The target is a DUF192 domain-containing protein from Betaproteobacteria.

Target sequence: MTSKANTIIHDSTGQALVTKLRHADSYFTRLRGLIGSPPLALQEGILISPCKQVHTHFMKYSIDVVFLDKHLTVINKIEAMPPWRVSSYVAVARYVLELPAYTAQDLEPADQLRLETR

Starting antibody Fv, with the heavy chain (HC) and light chain (LC) each numbered sequentially: VH: QVQLQQSGAEVKKPGESLKISCKGSGYNFDFVLIGWVRQMPGKGLEWMGIILLSNGKTRYSPSFQGQVTISADKSISTAYMQWSSLKASDTAMYYCARVGLKPTDEGYLEMTGAFDIWGQGTMVTVSS VL: DIQMTQSPSTLSASVGDRVTITCRASQSIGDRLAWYQQKPGKAPKLLIYQATSLQSGVPSRFSGSESGTEFTLTISSLQPDDFATYYCQQTGPTHSTFGQGTKLEIK

All structures and binding outcomes described here are computational predictions, and none has been measured.

The first variant carries HC E106L, in CDR-H3, and comes out ahead of the starting antibody in the prediction. The original glutamate only grazes target Ile78, and the leucine does the same. A nonpolar side chain may be easier than a carboxylate to hold beside a hydrophobic residue, but no new contact accounts for the gain. This variant becomes the working design, on which the next is built and against which it is judged.

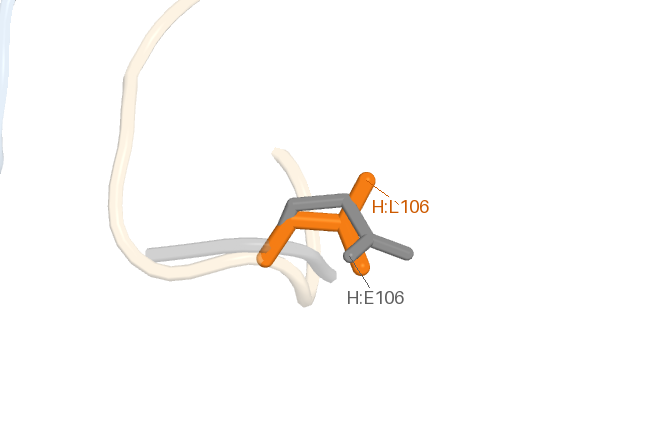
HC E106L is shown with the old side chain in gray and the new one in orange; target residues, blue in the close-ups, are too distant to be drawn here. The close-ups each come from a single predicted structure, whose polar contacts are dashed; the text follows the consensus of the predictions, so the two can differ.

With HC L52V/L109Y, predicted affinity is essentially unchanged. In CDR-H2, Leu52 rests against the target loop residues His55, His57 and Phe58. The shorter valine keeps His57 and Phe58 but no longer reaches His55, and HC Leu33 also loses its contact with target Phe58. In CDR-H3, position 109 makes a backbone-to-backbone hydrogen bond with target Val86, which survives the switch to tyrosine, as a main-chain interaction often can. The two changes could each be neutral or could offset one another, and the working design stays as it is.

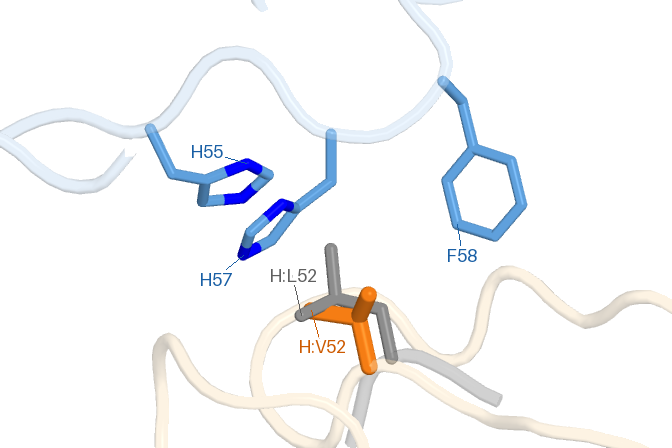
HC L52V is shown beside target His55, His57 and Phe58.

HC Y108F/L109I is predicted to be severely damaging. In the working design, Tyr108 of CDR-H3 lies against target Ile78, Met81, Pro82 and Arg85, while its neighbor Leu109 makes the main-chain bond to target Val86. The variant cannot be placed reliably on the target, so there are no new contacts to inspect. Both changes look conservative, yet phenylalanine lacks the tyrosine hydroxyl, and isoleucine branches next to the backbone, where it can restrict the shape of a loop. Either could be responsible, and neither is kept.

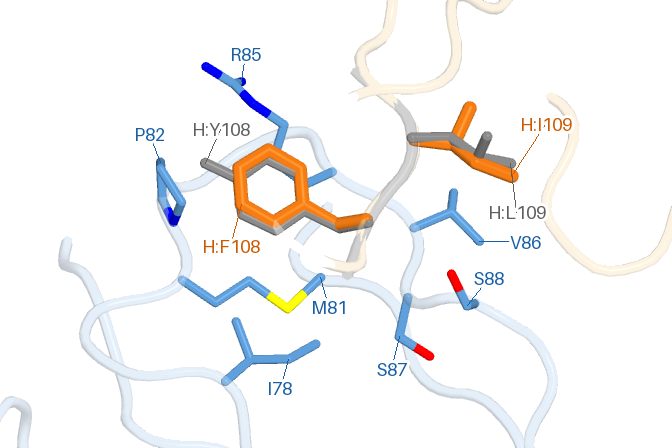
HC Y108F/L109I is shown with target Ile78, Met81, Pro82, Arg85, Val86, Ser87 and Ser88.

On its own, HC Y108W gives a much poorer predicted binder. Tryptophan touches the same target residues as tyrosine, namely Ile78, Met81, Pro82 and Arg85, so the contacts alone do not explain the loss. One inference is that this patch suits the size and polar tip of tyrosine, and that the bulkier indole reaches the same neighbors while fitting them less well. An aromatic ring is evidently not enough, and the working design retains Tyr108.

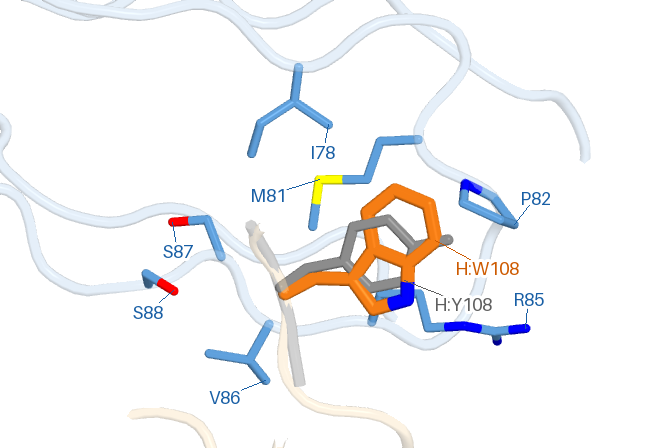
HC Y108W appears among target Ile78, Met81, Pro82, Arg85, Val86, Ser87 and Ser88.

The next variant, HC N55D/Y108R, falls far behind in the prediction. Before the changes, Asn55 of CDR-H2 leans on Leu31 in a target helix, and HC Tyr108 occupies its largely nonpolar patch. Afterward, the modelled complex is too uncertain to interpret. Arginine would replace an aromatic ring with a positive charge near target Arg85, and aspartate would put a negative charge beside a leucine. Both are plausible costs that this variant cannot separate, and both changes are dropped.

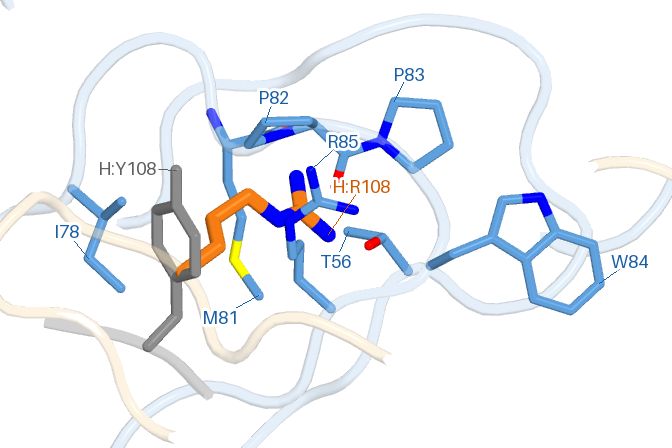
HC Y108R, with the variant laid onto the earlier design's pose, is shown with target Thr56, Ile78, Met81, Pro82, Pro83, Trp84 and Arg85.

HC N55L/E110Y is predicted to be tolerated, with no clear gain or loss. Leucine at HC position 55 keeps the contact with target Leu31 and extends to target Arg32. In CDR-H3, tyrosine at position 110 lies against target Arg85, as the glutamate does, and elsewhere HC Phe31 picks up target Val54. An aromatic ring can lie along an arginine side chain, which may make up for the missing negative charge. The added contacts bring no net computed benefit, so the working design is unchanged.

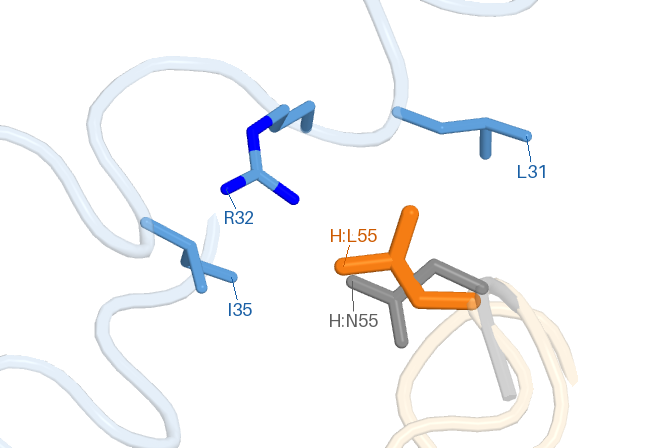
HC N55L is shown near target Leu31, Arg32 and Ile35.

For HC L52W/Y108M, predicted affinity is far lower. These changes affect both the CDR-H2 contact with target His55, His57 and Phe58 and the CDR-H3 contact with target Ile78, Met81, Pro82 and Arg85. No dependable binding arrangement emerges for the variant. Tryptophan may crowd the first site, while flexible methionine may be a poor substitute for a flat ring at the second. The variant is set aside, and although the blame cannot be divided, every variant that has replaced HC Tyr108 shares a large predicted loss.

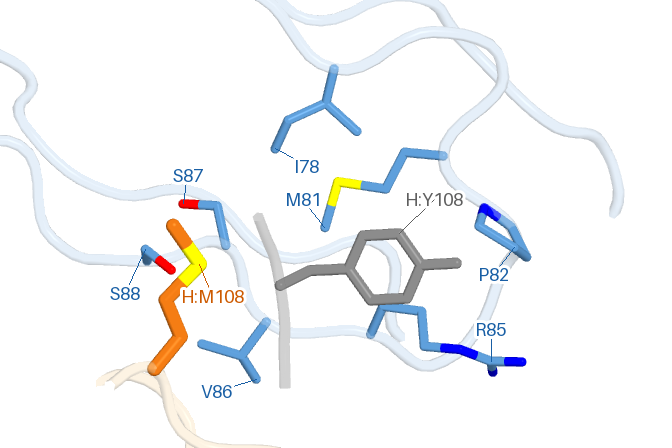
HC Y108M, with the variant superimposed on the earlier design's pose, is shown with target Ile78, Met81, Pro82, Arg85, Val86, Ser87 and Ser88.

The single change HC L52Q is computed to be unfavorable. Glutamine stays against target His57 and Phe58, and it exchanges the leucine's packing against target His55 for a hydrogen bond. A polar amide must give up interactions with water to enter an interface, and the new bond probably does not repay that cost along with the lost hydrophobic surface. This cluster of target rings seems to prefer a nonpolar partner at HC position 52, so leucine stays.

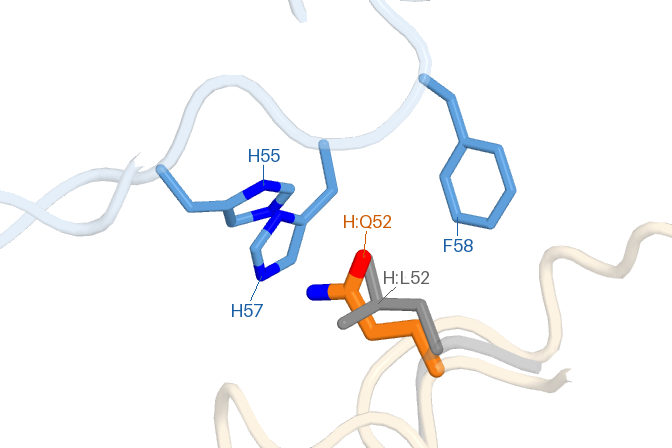
HC L52Q is drawn with target His55, His57 and Phe58.

Making HC E110G produces a far poorer predicted binder. The glutamate lies against target Arg85, whereas the glycine variant has no trustworthy placement on the target. Glycine removes the side chain and also makes the backbone more flexible, right beside HC Tyr108 and the main-chain bond to target Val86. Since tyrosine is tolerated here in the company of N55L, the loss more likely reflects missing bulk or a looser CDR-H3 than missing charge alone. Glu110 is retained.

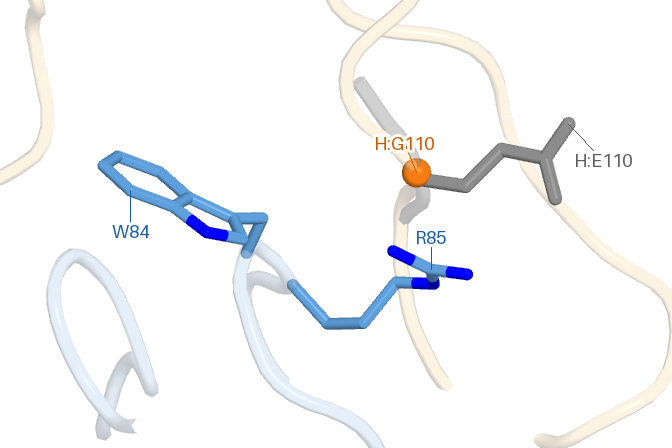
HC E110G is shown next to target Trp84 and Arg85.

HC L101A/G113F, a pair of changes within CDR-H3, is predicted to be advantageous. Leu101 contacts target Val86, and the smaller alanine gives that up. Gly113 has no consistent contact with the target, but phenylalanine in its place reaches Trp84 on a target strand. Packing between aromatic rings is a plausible source of the gain, and trimming position 101 might help the loop accommodate the new ring. Neither change is tested alone, so they enter the working design together, joining HC E106L.

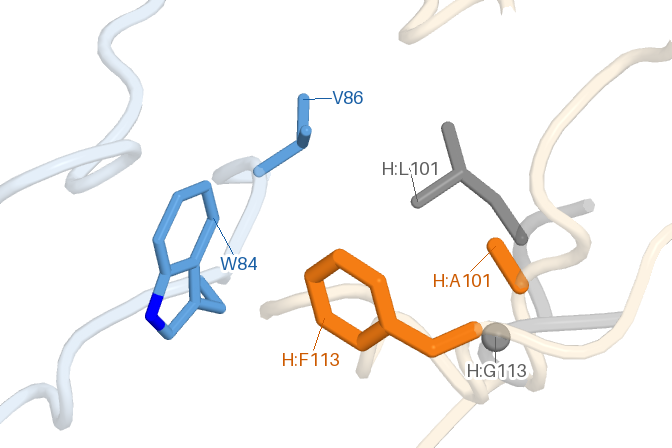
HC L101A/G113F is shown with target Trp84 and Val86.

Adding HC S54G/L109Y raises predicted affinity. Ser54 in CDR-H2 makes only glancing contact with target Leu31 and His55, and glycine retains just the light touch on Leu31. HC Tyr109 preserves the main-chain hydrogen bond to target Val86. Meanwhile, HC Arg59 comes close to target Lys60, a pairing of like charges that would not be expected to help.

These contacts offer no clear reason for the improvement. L109Y also appears in the earlier neutral variant, but with a different partner change and background, so that comparison cannot assign the credit to S54G. Both changes are carried forward.

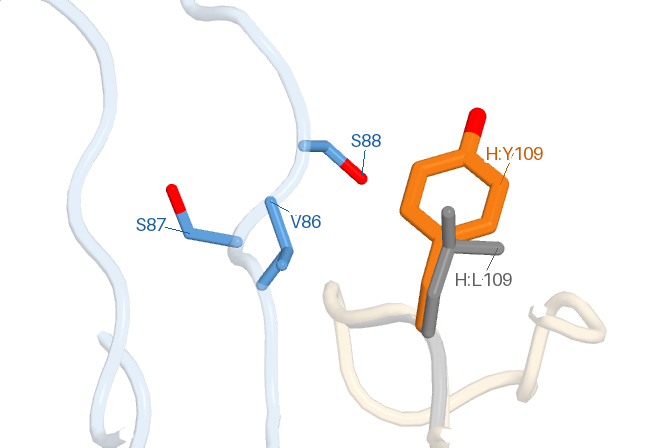
HC L109Y is shown alongside target Val86, Ser87 and Ser88.

HC L53P, in CDR-H2, comes out about level with the working design in the prediction. Neither leucine nor proline makes a lasting contact with the target. There are shifts elsewhere: HC Asn28 gains a hydrogen bond to target Gln53, HC Phe31 gains contact with target Val54, and HC Leu33 loses target His57. Proline constrains the backbone and may adjust how the neighboring loop sits, with gains and losses that roughly cancel. The change is not adopted.

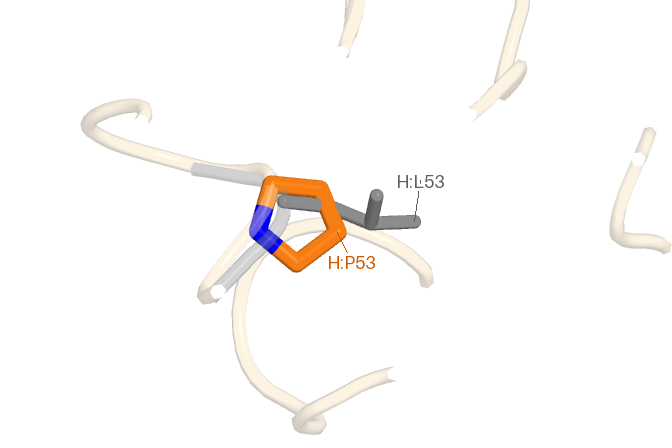
HC L53P is shown with no target residue near enough to be drawn.

In CDR-L1, LC R32K is computed to be favorable. Both side chains are positively charged, and neither engages the target consistently, so the contacts leave this result unexplained. Replacing the broad guanidinium group with a smaller amine could influence nearby antibody loops, though that is conjecture. LC Lys32 joins the working design.

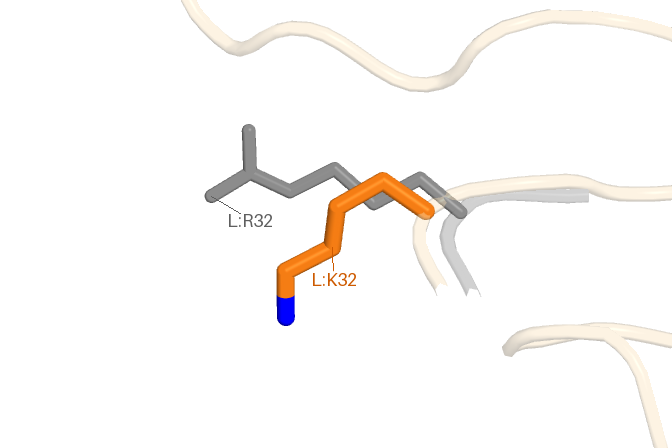
LC R32K is shown without target residues, as none lies close enough to be drawn.

With HC K57L/T58L, predicted affinity stays about the same. In CDR-H2, leucine at position 57 sits against target Ile35 and Phe58 just as lysine does, and position 58 only brushes target Phe58 as either threonine or leucine. Lysine probably makes its contact through the hydrocarbon part of its side chain, in which case leucine would offer little that is new. The working design keeps HC Lys57 and Thr58.

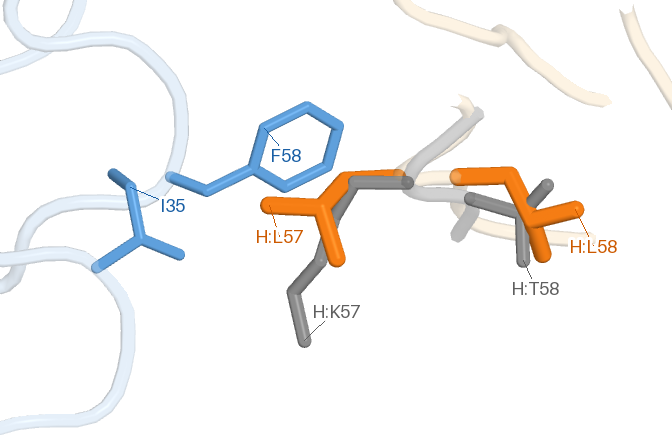
HC K57L/T58L is shown with target Ile35 and Phe58.

The best design overall combines HC S54G/L101A/E106L/L109Y/G113F with LC R32K. It comes out far ahead of the starting antibody in the prediction, and its interface is modelled with confidence.

Final sequence: VH: QVQLQQSGAEVKKPGESLKISCKGSGYNFDFVLIGWVRQMPGKGLEWMGIILLGNGKTRYSPSFQGQVTISADKSISTAYMQWSSLKASDTAMYYCARVGAKPTDLGYYEMTFAFDIWGQGTMVTVSS VL: DIQMTQSPSTLSASVGDRVTITCRASQSIGDKLAWYQQKPGKAPKLLIYQATSLQSGVPSRFSGSESGTEFTLTISSLQPDDFATYYCQQTGPTHSTFGQGTKLEIK

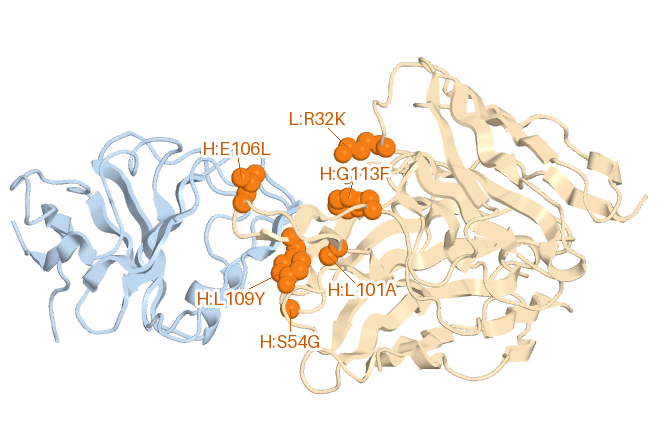
The whole final complex is shown with the target in pale blue, the binder in pale orange and the side chains that differ from the start as orange spheres.

Against this target, the predictions favor a CDR-H3 that runs along the target segment from Trp84 to Ser88. In the final model, HC Gly107, Tyr109 and Met111 form main-chain hydrogen bonds with target Ser88, Val86 and Trp84, respectively, and position 109 can make its bond as either leucine or tyrosine. Tyrosine is the favored residue at HC position 108, facing target Ile78, Met81, Pro82 and Arg85. HC position 110 appears to need a substantial side chain against target Arg85, though not necessarily an acidic one. Target Trp84 is met by nonpolar groups from HC Leu33, HC Met111, LC Pro93 and HC Phe113, the last favored in combination with HC Ala101.

On the target loop from Gln53 to Phe58, the favored design presents HC Phe31, Leu33 and a modest aliphatic side chain at position 52, with the long side chains of HC Lys57 and Arg59 against target Phe58. Away from the main contacts, the predictions prefer leucine to glutamate at HC position 106 and lysine to arginine at LC position 32. They argue against replacing HC Tyr108, even with another aromatic residue, against glycine at HC position 110, and against trading the nonpolar contact at HC position 52 for a glutamine hydrogen bond.